Target, acetolactate synthase from a Nitrososphaerales archaeon (possibly a single domain): MAVTQISVFVENKPGRFAEISTRLERAKVKTLAFCIADAGDFGIIRLVVNRPELATKALKGFAESSIHVIATSITKKFSVSKIAVLLRSKKINIDYAYTSTKPIGGNPTLILRVDDIARTEKALKEKGAKVLVQEDLS

Starting binder, a nanobody numbered sequentially along its chain: QVKLEESGGGLVQAGGSLRLSCAASGSTSLLYSMGWFRQAPGKEREFVADIRKDGESTYYADSVKGRFTIYRDNYKNTVYLQMNSLKPEDTAVYYCNAIDGKRDKPYWGQGTQVTVSS

Here is the predicted structure of the unmutated complex.
């Protein structure tokens, strides 16, 4: 299964990330990667977690949505720049990216939002890059 | 790029019913979900219900389960909230919400007042 990102849309007020983090902790959900983006009138908290269905239930007090993202290992052979050059050569646009908070399976992990998950996954795997699936996140 | 218009609010006696409507216009084909939040005076806005674009995956706050029903007409790009067995504590401004998950864009309506008298 492709990796799920949960996007939480919050007012620009103090304490919203603390509330989200607390809800996930109470639900026994581990956050493997996140970023916080400022969209002007509102904030976006993007989360990659081990249990996305459980996280969605825990976060129902917020406006939220789920999408698929690419998660790929950062290694000596596949640095961030090498991954970016590869995707450019395939004309794959990266809308945004962030990294895991800790190594997954021994490696830092790059999270990529792209328009075409299947094509991006194929391009990475053809060059021997490790692409994670949701089941790898535990 | 998405505009939401709520209607159907009003004054109703406890035990009564109302149906809220929220019509979406604009670039609506990619909406992940539509739903309702409410805000009573002096309280934080709270989730009420939402429905995903499949028209069948529904979610409700515990305080409204069994009394409220959300449903969607995809031809009209309209979501409805049937509110039965209304209580004074349901008094609030009800806001329609829609989310374009692909563009990370939430949309909010202007709100419609629901007042439940004893």
């Amino acid at each position: 299964m492709a990796v799920t990102q949960i996007s939480v849309f919050v007012e620009n007020k103090p304490g919203r990330f603390a509330e989200i983090s607390t809800r996930l902790e109470r639900a026994k959900v581990k956050t493997l990667a996140f970023c916080i983006a400022d969209a002007g009138d509102f904030g976006i908290i993007r989360l990659v977690v081990n249990r996305p269905e459980l996280a969605t239930k825990a976060l129902k007090g917020f406006a939220e949505s789920s999408i698929h993202v690419i998660a790929t290992s950062i290694t000596k052979k596949f640095s961030v720049s090498k991954i970016a050059v590869l995707l450019r050569s395939k004309k794959i646009n990266i809308d945004y990216a962030y990294t895991s908070t800790k190594p997954i399976g021994g490696n830092p992990t790059l999270i990529l939002r792209v328009d075409d998950i299947a094509r991006t996954e194929k391009a990475l795997k053809e060059k021997g890059a490790k692409v994670l699936v949701q089941e790898d996140l535990s | 790029q998405v505009k939401l218009e709520e209607s159907g609010g009003g004054l109703v006696q406890a035990g009564g019913s109302l149906r809220l409507s929220c019509a979406a216009s604009g670039s609506t084909s990619l909406l992940y979900s539509m739903g309702w939040f409410r805000q009573a005076p002096g309280k934080e806005r709270e989730f009420v219900a939402d429905i995903r674009k499949d028209g069948e995956s529904t979610y409700y706050a515990d305080s409204v389960k069994g009394r409220f029903t959300i449903y969607r007409d995809n031809y009209k790009n309209t979501v409805y909230l049937q509110m039965n067995s209304l209580k004074p504590e349901d008094t609030a401004v009800y806001y329609c919400n829609a989310i374009d998950g692909k563009r990370d864009k939430p949309y909010w309506g202007q709100g419609t007042q629901v007042t439940v008298s004893s």

The site was mostly β-strand, with adjoining loops and helices. The target's F9, F42 and I44 offered hydrophobic surface to the binder's CDR3, with the target's R46 supplying a positive charge. The target's K60 to I67 stretch met all three CDRs and the framework residues F37 and F47, while binder E44 and R45 formed salt bridges with target R16 and E11.

All structures and binding outcomes here were computed, and none was measured. Each mutant was compared with the baseline, the best design up to that point.

## Mutant 1: K105Y

K105, in the binder's CDR3, only grazed target F9. With K105Y, the complex was predicted to be less stable. No reliable pose emerged, and the lysine's faint contact did not explain the loss.

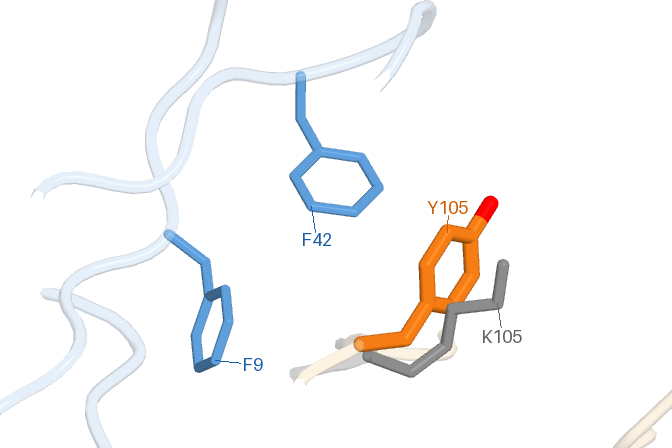
K105Y beside target F9 and F42, with the old side chain in gray, the new one in orange and target residues in blue. Each close-up shows one of several predicted models, with close polar atoms joined by dashes; only those that persist from model to model count as bonds in the text.

## Mutant 2: N97S/P106H

Both substitutions lay in CDR3, where N97 brushed target A63 and P106 packed against target F9 and F42. The pair greatly loosened the binder's predicted grip, leaving no dependable pose. A polar histidine may have suited the aromatic patch less than proline, but the effect of shortening N97 could not be separated out.

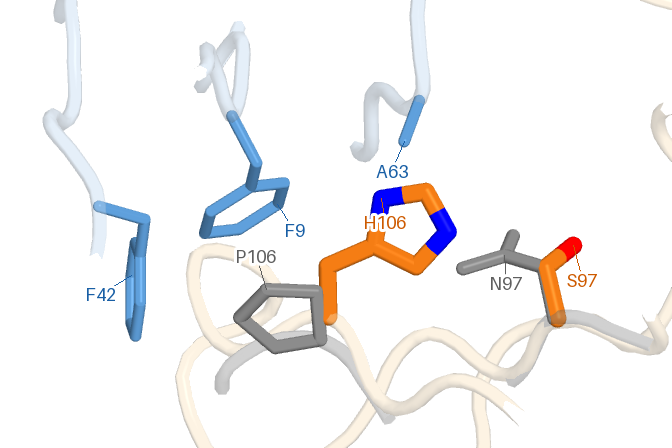
N97S/P106H superimposed on the baseline pose, near target F9, F42 and A63.

## Mutant 3: G101K

G101 in CDR3 lay at the edge of contact with target S65 and I67. G101K was a large predicted regression from the baseline. The binder could not be placed with any certainty. A long, positive side chain may have been hard to accommodate there, particularly with the target's R113 nearby.

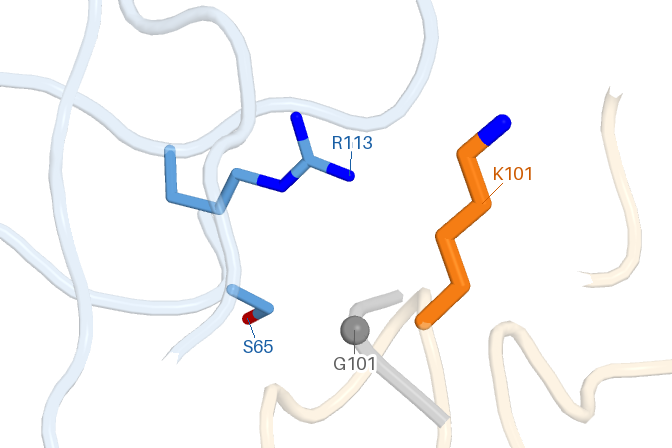
G101K with target S65 and R113.

## Mutant 4: I99V

The binder's I99, also in CDR3, rested against target F9, A63 and E64. Once it became valine, the modelled complex was less stable and had no trustworthy pose. Valine is just one carbon smaller, which suggested that isoleucine's full bulk was needed to fill this space.

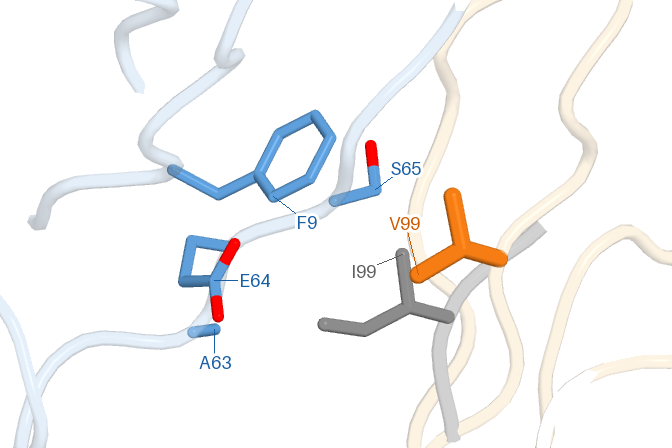
I99V among target F9, A63, E64 and S65.

## Mutant 5: Y32W

Y32 in CDR1 packed against target S65. Y32W left the predicted grip about as it was, and the substitution was not kept. The larger ring reached target S66 as well, but binder D104 lost its packing with target I44, so gain and loss may have cancelled.

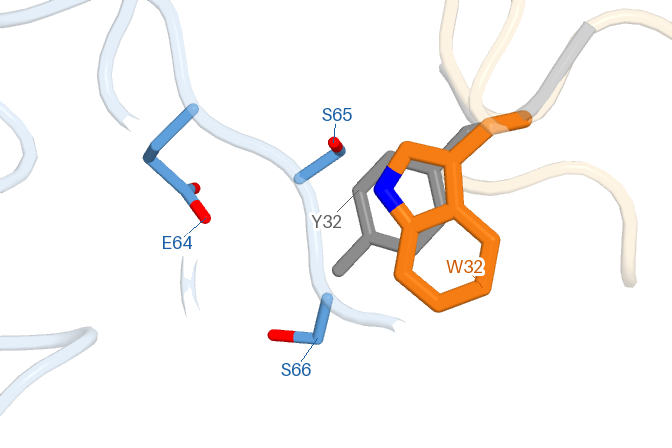
Y32W alongside target E64, S65 and S66.

## Mutant 6: I99R/P106F

Binder I99 touched target F9, A63 and E64, and binder P106 shared F9 while also covering F42. Against the baseline, I99R/P106F was a steep predicted step down, with no credible pose. Arginine put a charge into hydrophobic packing, and phenylalanine added bulk while removing proline's constraint on the loop. Either could have been responsible.

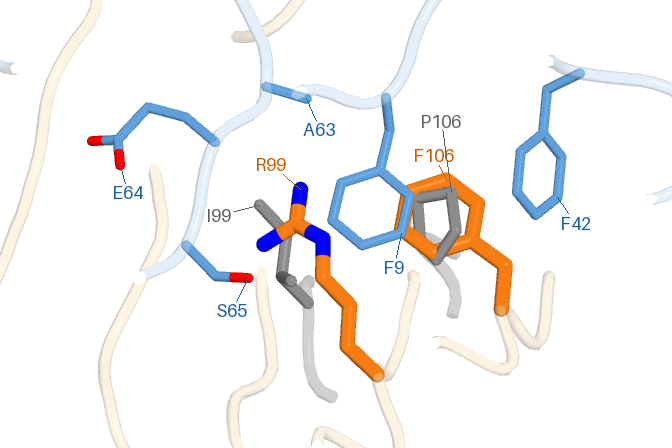
I99R/P106F with target F9, F42, A63, E64 and S65.

## Mutant 7: Y32W/G101N

Binder Y32 leaned on target S65, and binder G101 lightly touched S65 and I67. With Y32W/G101N, the complex was predicted to be far more stable, and this became the baseline.

W32 covered target S65 and S66, while N101 hydrogen-bonded to the S66 backbone. Elsewhere, binder Y59 gained packing with target T56, binder F47 left target G61, and binder R52 lost its salt bridge to target E64. Since Y32W alone had been neutral, the gain pointed to G101N, at least in the presence of W32. A short, neutral amide can pair with a strand's backbone, which plausibly explained why asparagine fitted where lysine had not.

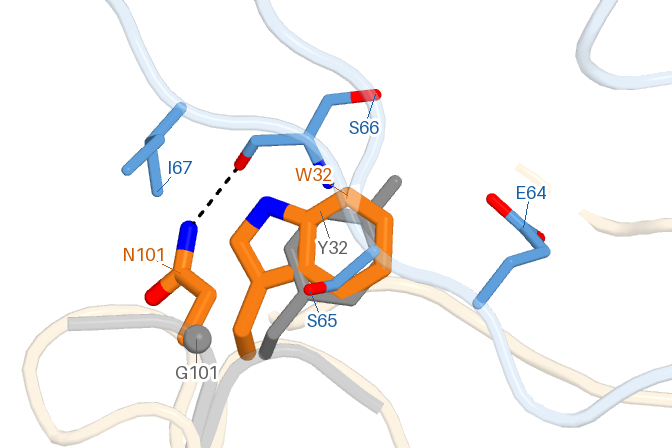
Y32W/G101N along target E64, S65, S66 and I67.

## Mutant 8: Y59Q

Y59 in CDR2 lay against target T56 and K60. Changing it to glutamine loosened the predicted grip. Q59 only skimmed target K60 and E64. Binder D50 lost its salt bridge to K60, and binder F37 came off target F62. New contacts, including hydrogen bonds from the binder's Y60 backbone to target K60 and from binder D104 to target S7, did not compensate. The flat ring had probably helped hold the long K60 side chain in place.

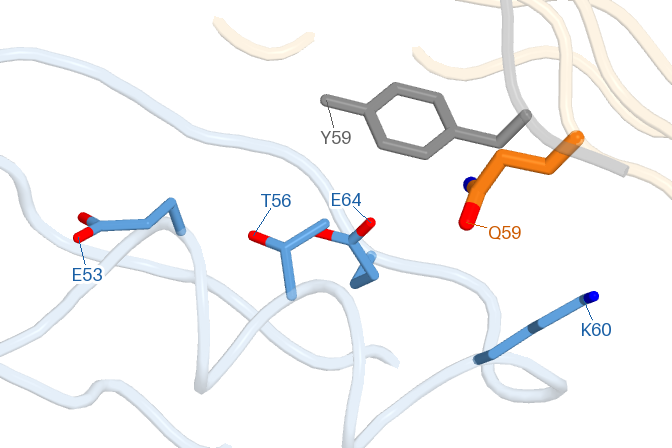
Y59Q near target E53, T56, K60 and E64.

## Mutant 9: D104S/K105W

In CDR3, D104 packed against target I44 and formed a salt bridge with target R46, while K105 scarcely met target F9. The prediction for D104S/K105W fell far below the baseline, and no convincing pose remained. Serine could not keep the salt bridge, a plausible cause, although the bulky tryptophan may also have contributed.

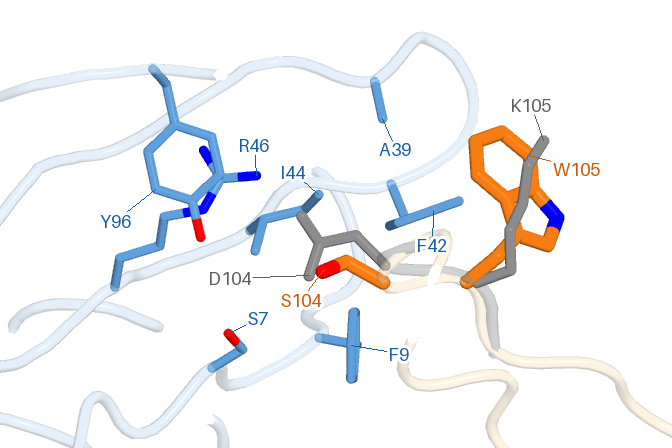
D104S/K105W with target residues including F9, F42, I44 and R46.

## Mutant 10: Y59R/N97R

Binder Y59 covered target T56 and K60, and binder N97 had a marginal contact with target A63. With arginine at both positions, the complex was expected to be much less stable, and its pose was unresolved. R59 may have been repelled by target K60, or R97 may have lacked room.

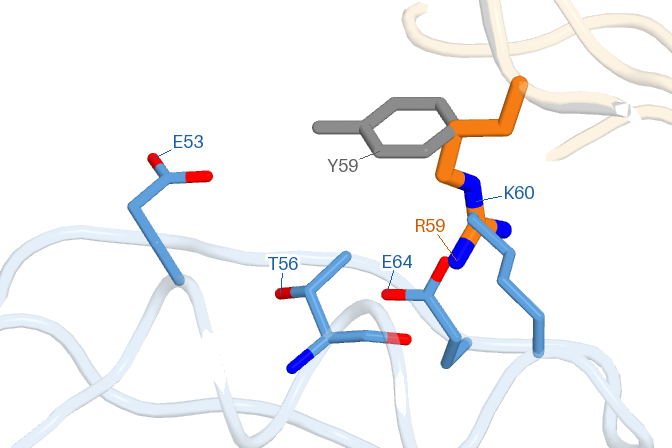
Y59R superimposed on the baseline pose, near target T56, K60 and E64.

## Mutant 11: D50E/P106I

D50 in CDR2 formed a salt bridge with target K60 while sitting near the like charge of target E64. Binder P106 lay on target F9 and F42. D50E/P106I weakened the modelled grip.

Both new residues kept their predecessors' partners, but the surroundings shifted. Binder F37, F47 and Y59 lost packing with target F62, K60 and T56, respectively. Gains elsewhere, including the restored bridge from binder R52 to target E64, were not enough. The larger side chains may have nudged the binder out of its close fit, though neither was tested alone.

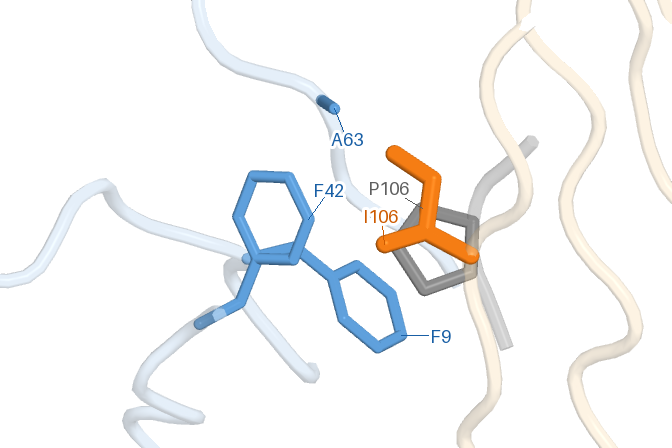
P106I against target F9, F42 and A63.

## Mutant 12: D104E

Binder D104 touched target I44 and paired with target R46. D104E was a predicted improvement on the baseline and was carried forward.

E104 kept the R46 salt bridge and added one to target R113. It also hydrogen-bonded to target Q5, S7 and Y96 and packed against S7, F9 and Y96. The backbone of binder K102 gained a hydrogen bond to R113. The extra methylene apparently let the same negative charge reach deeper into a cluster of arginines and hydrogen-bond donors.

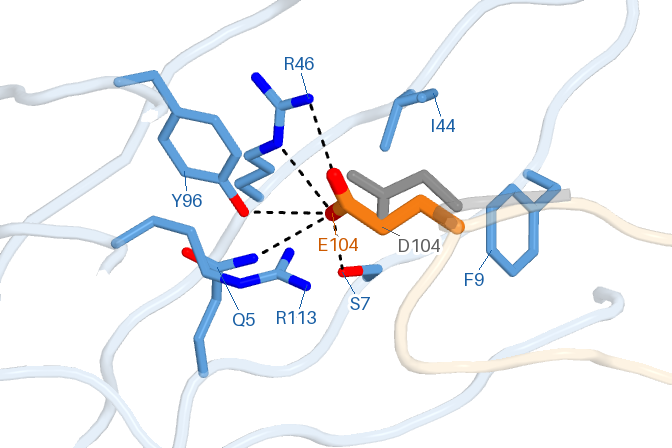
D104E among target Q5, S7, F9, I44, R46, Y96 and R113.

## Mutant 13: W32R

The binder's W32 lay across target E64, S65 and S66. With W32R, predicted stability dropped sharply. R32 made no lasting contact, even with the acidic E64 nearby, and binder F47 and D50 both lost their hold on target K60. New packing by binder N101 and E104 did not offset this. As tyrosine and tryptophan had both served, the position seemed to need a broad ring.

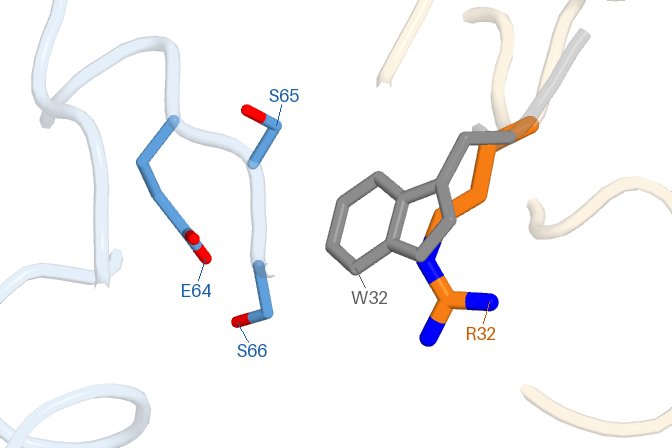
W32R beside target E64, S65 and S66.

## Mutant 14: K105Y

Binder K105 now brushed target F9 and F42. K105Y tightened the predicted grip, and this mutant became the baseline.

Y105 packed against target F42, ring meeting ring. The same substitution had been unfavorable in mutant 1, before Y32W, G101N and D104E. Those changes may have anchored CDR3 well enough for tyrosine to make use of F42.

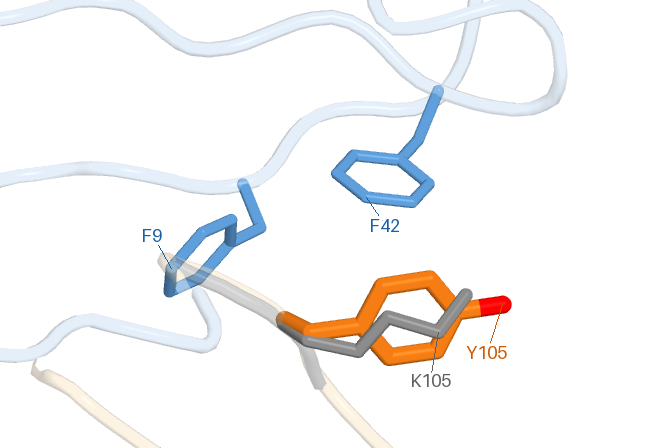
K105Y next to target F9 and F42.

## Mutant 15: Y59F

Binder Y59 still packed against target T56 and K60. Y59F came out about level with the baseline in prediction and was not adopted. F59 kept K60 but lost T56. Together with the glutamine result, this suggested that the ring mattered more than its hydroxyl.

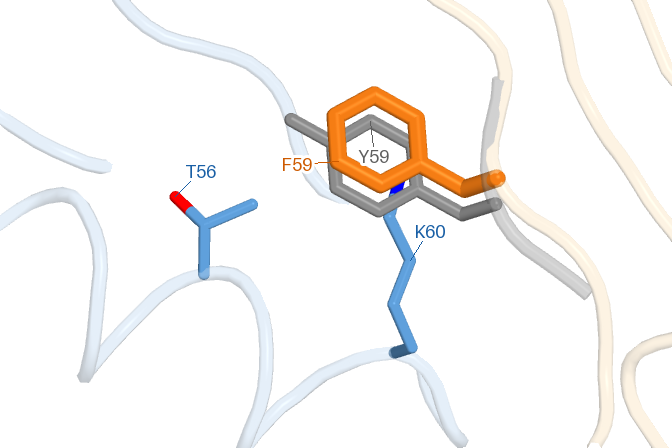
Y59F with target T56 and K60.

## Mutant 16: I99K

Binder I99 remained against target F9, A63 and E64. With lysine in its place, the complex was predicted to be far less stable, and no reliable pose was found. Any attraction to target E64 was probably outweighed by losing branched hydrophobic packing and burying a charge.

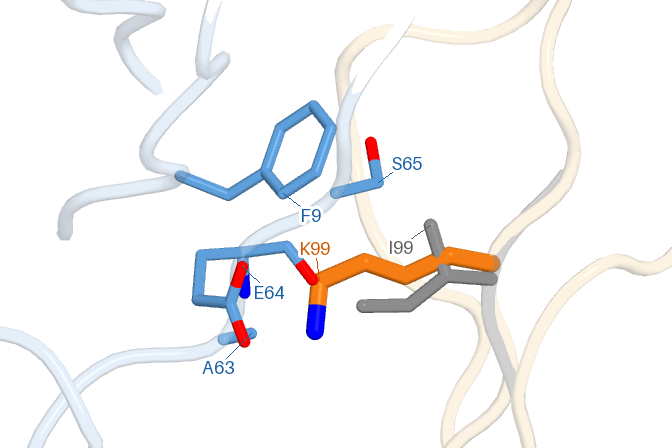
I99K superimposed on the baseline pose, among target F9, A63, E64 and S65.

## Mutant 17: K102W/E104Y

Binder K102 bonded through its backbone to target R113, and binder E104 held the polar network around target R46 and R113. K102W/E104Y greatly loosened the predicted grip and left the pose undetermined. Losing the carboxylate seemed the likelier cause, since K102's contact did not use its side chain, but the substitutions were not tested separately.

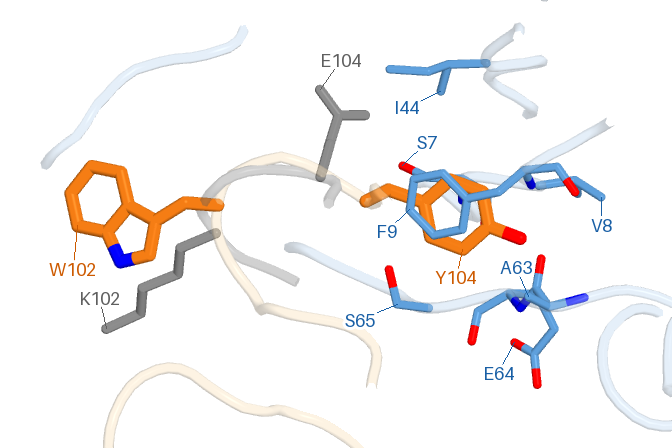
K102W/E104Y superimposed on the baseline pose, near target S7, F9, I44 and E64.

## Final design

The best design was mutant 14, carrying Y32W/G101N/D104E/K105Y. It was predicted to bind far better than the starting nanobody, with a confidently modelled interface.

Final sequence: QVKLEESGGGLVQAGGSLRLSCAASGSTSLLWSMGWFRQAPGKEREFVADIRKDGESTYYADSVKGRFTIYRDNYKNTVYLQMNSLKPEDTAVYYCNAIDNKREYPYWGQGTQVTVSS

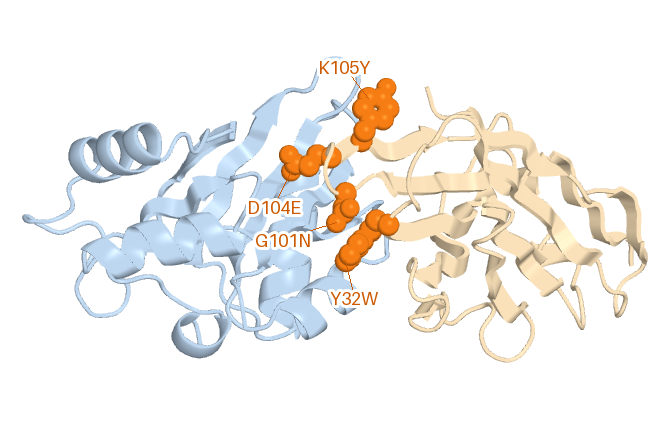
The final complex, with the target in pale blue, the binder in pale orange and the side chains that differ from the start as orange spheres.

## What the target wanted

The predictions favored an interface centered on the binder's CDR3. It needed isoleucine at 99 against target F9 and A63, a small neutral amide at 101 for the target's S66 backbone, and glutamate at 104 to reach target R46, R113 and their polar neighbors. Tyrosine at 105 added packing on target F42, but helped only after the earlier substitutions. Proline remained the choice at 106, although its replacements were tested only in pairs.

Outside CDR3, the models favored aromatic rings at binder 32 (tyrosine or tryptophan), over target S65, and at binder 59 (tyrosine or phenylalanine), against target K60. Binder D50 and F47 also held K60, binder F37 covered target F62 and A63, and binder E44 paired with target R16, though none of these was varied alone.

The predictions argued against positive side chains at binder 32, 99 and 101, a smaller residue at 99, and loss of the ring at 59. Both double mutants that removed the acid at 104 also fared much worse, so that charge appeared worth keeping.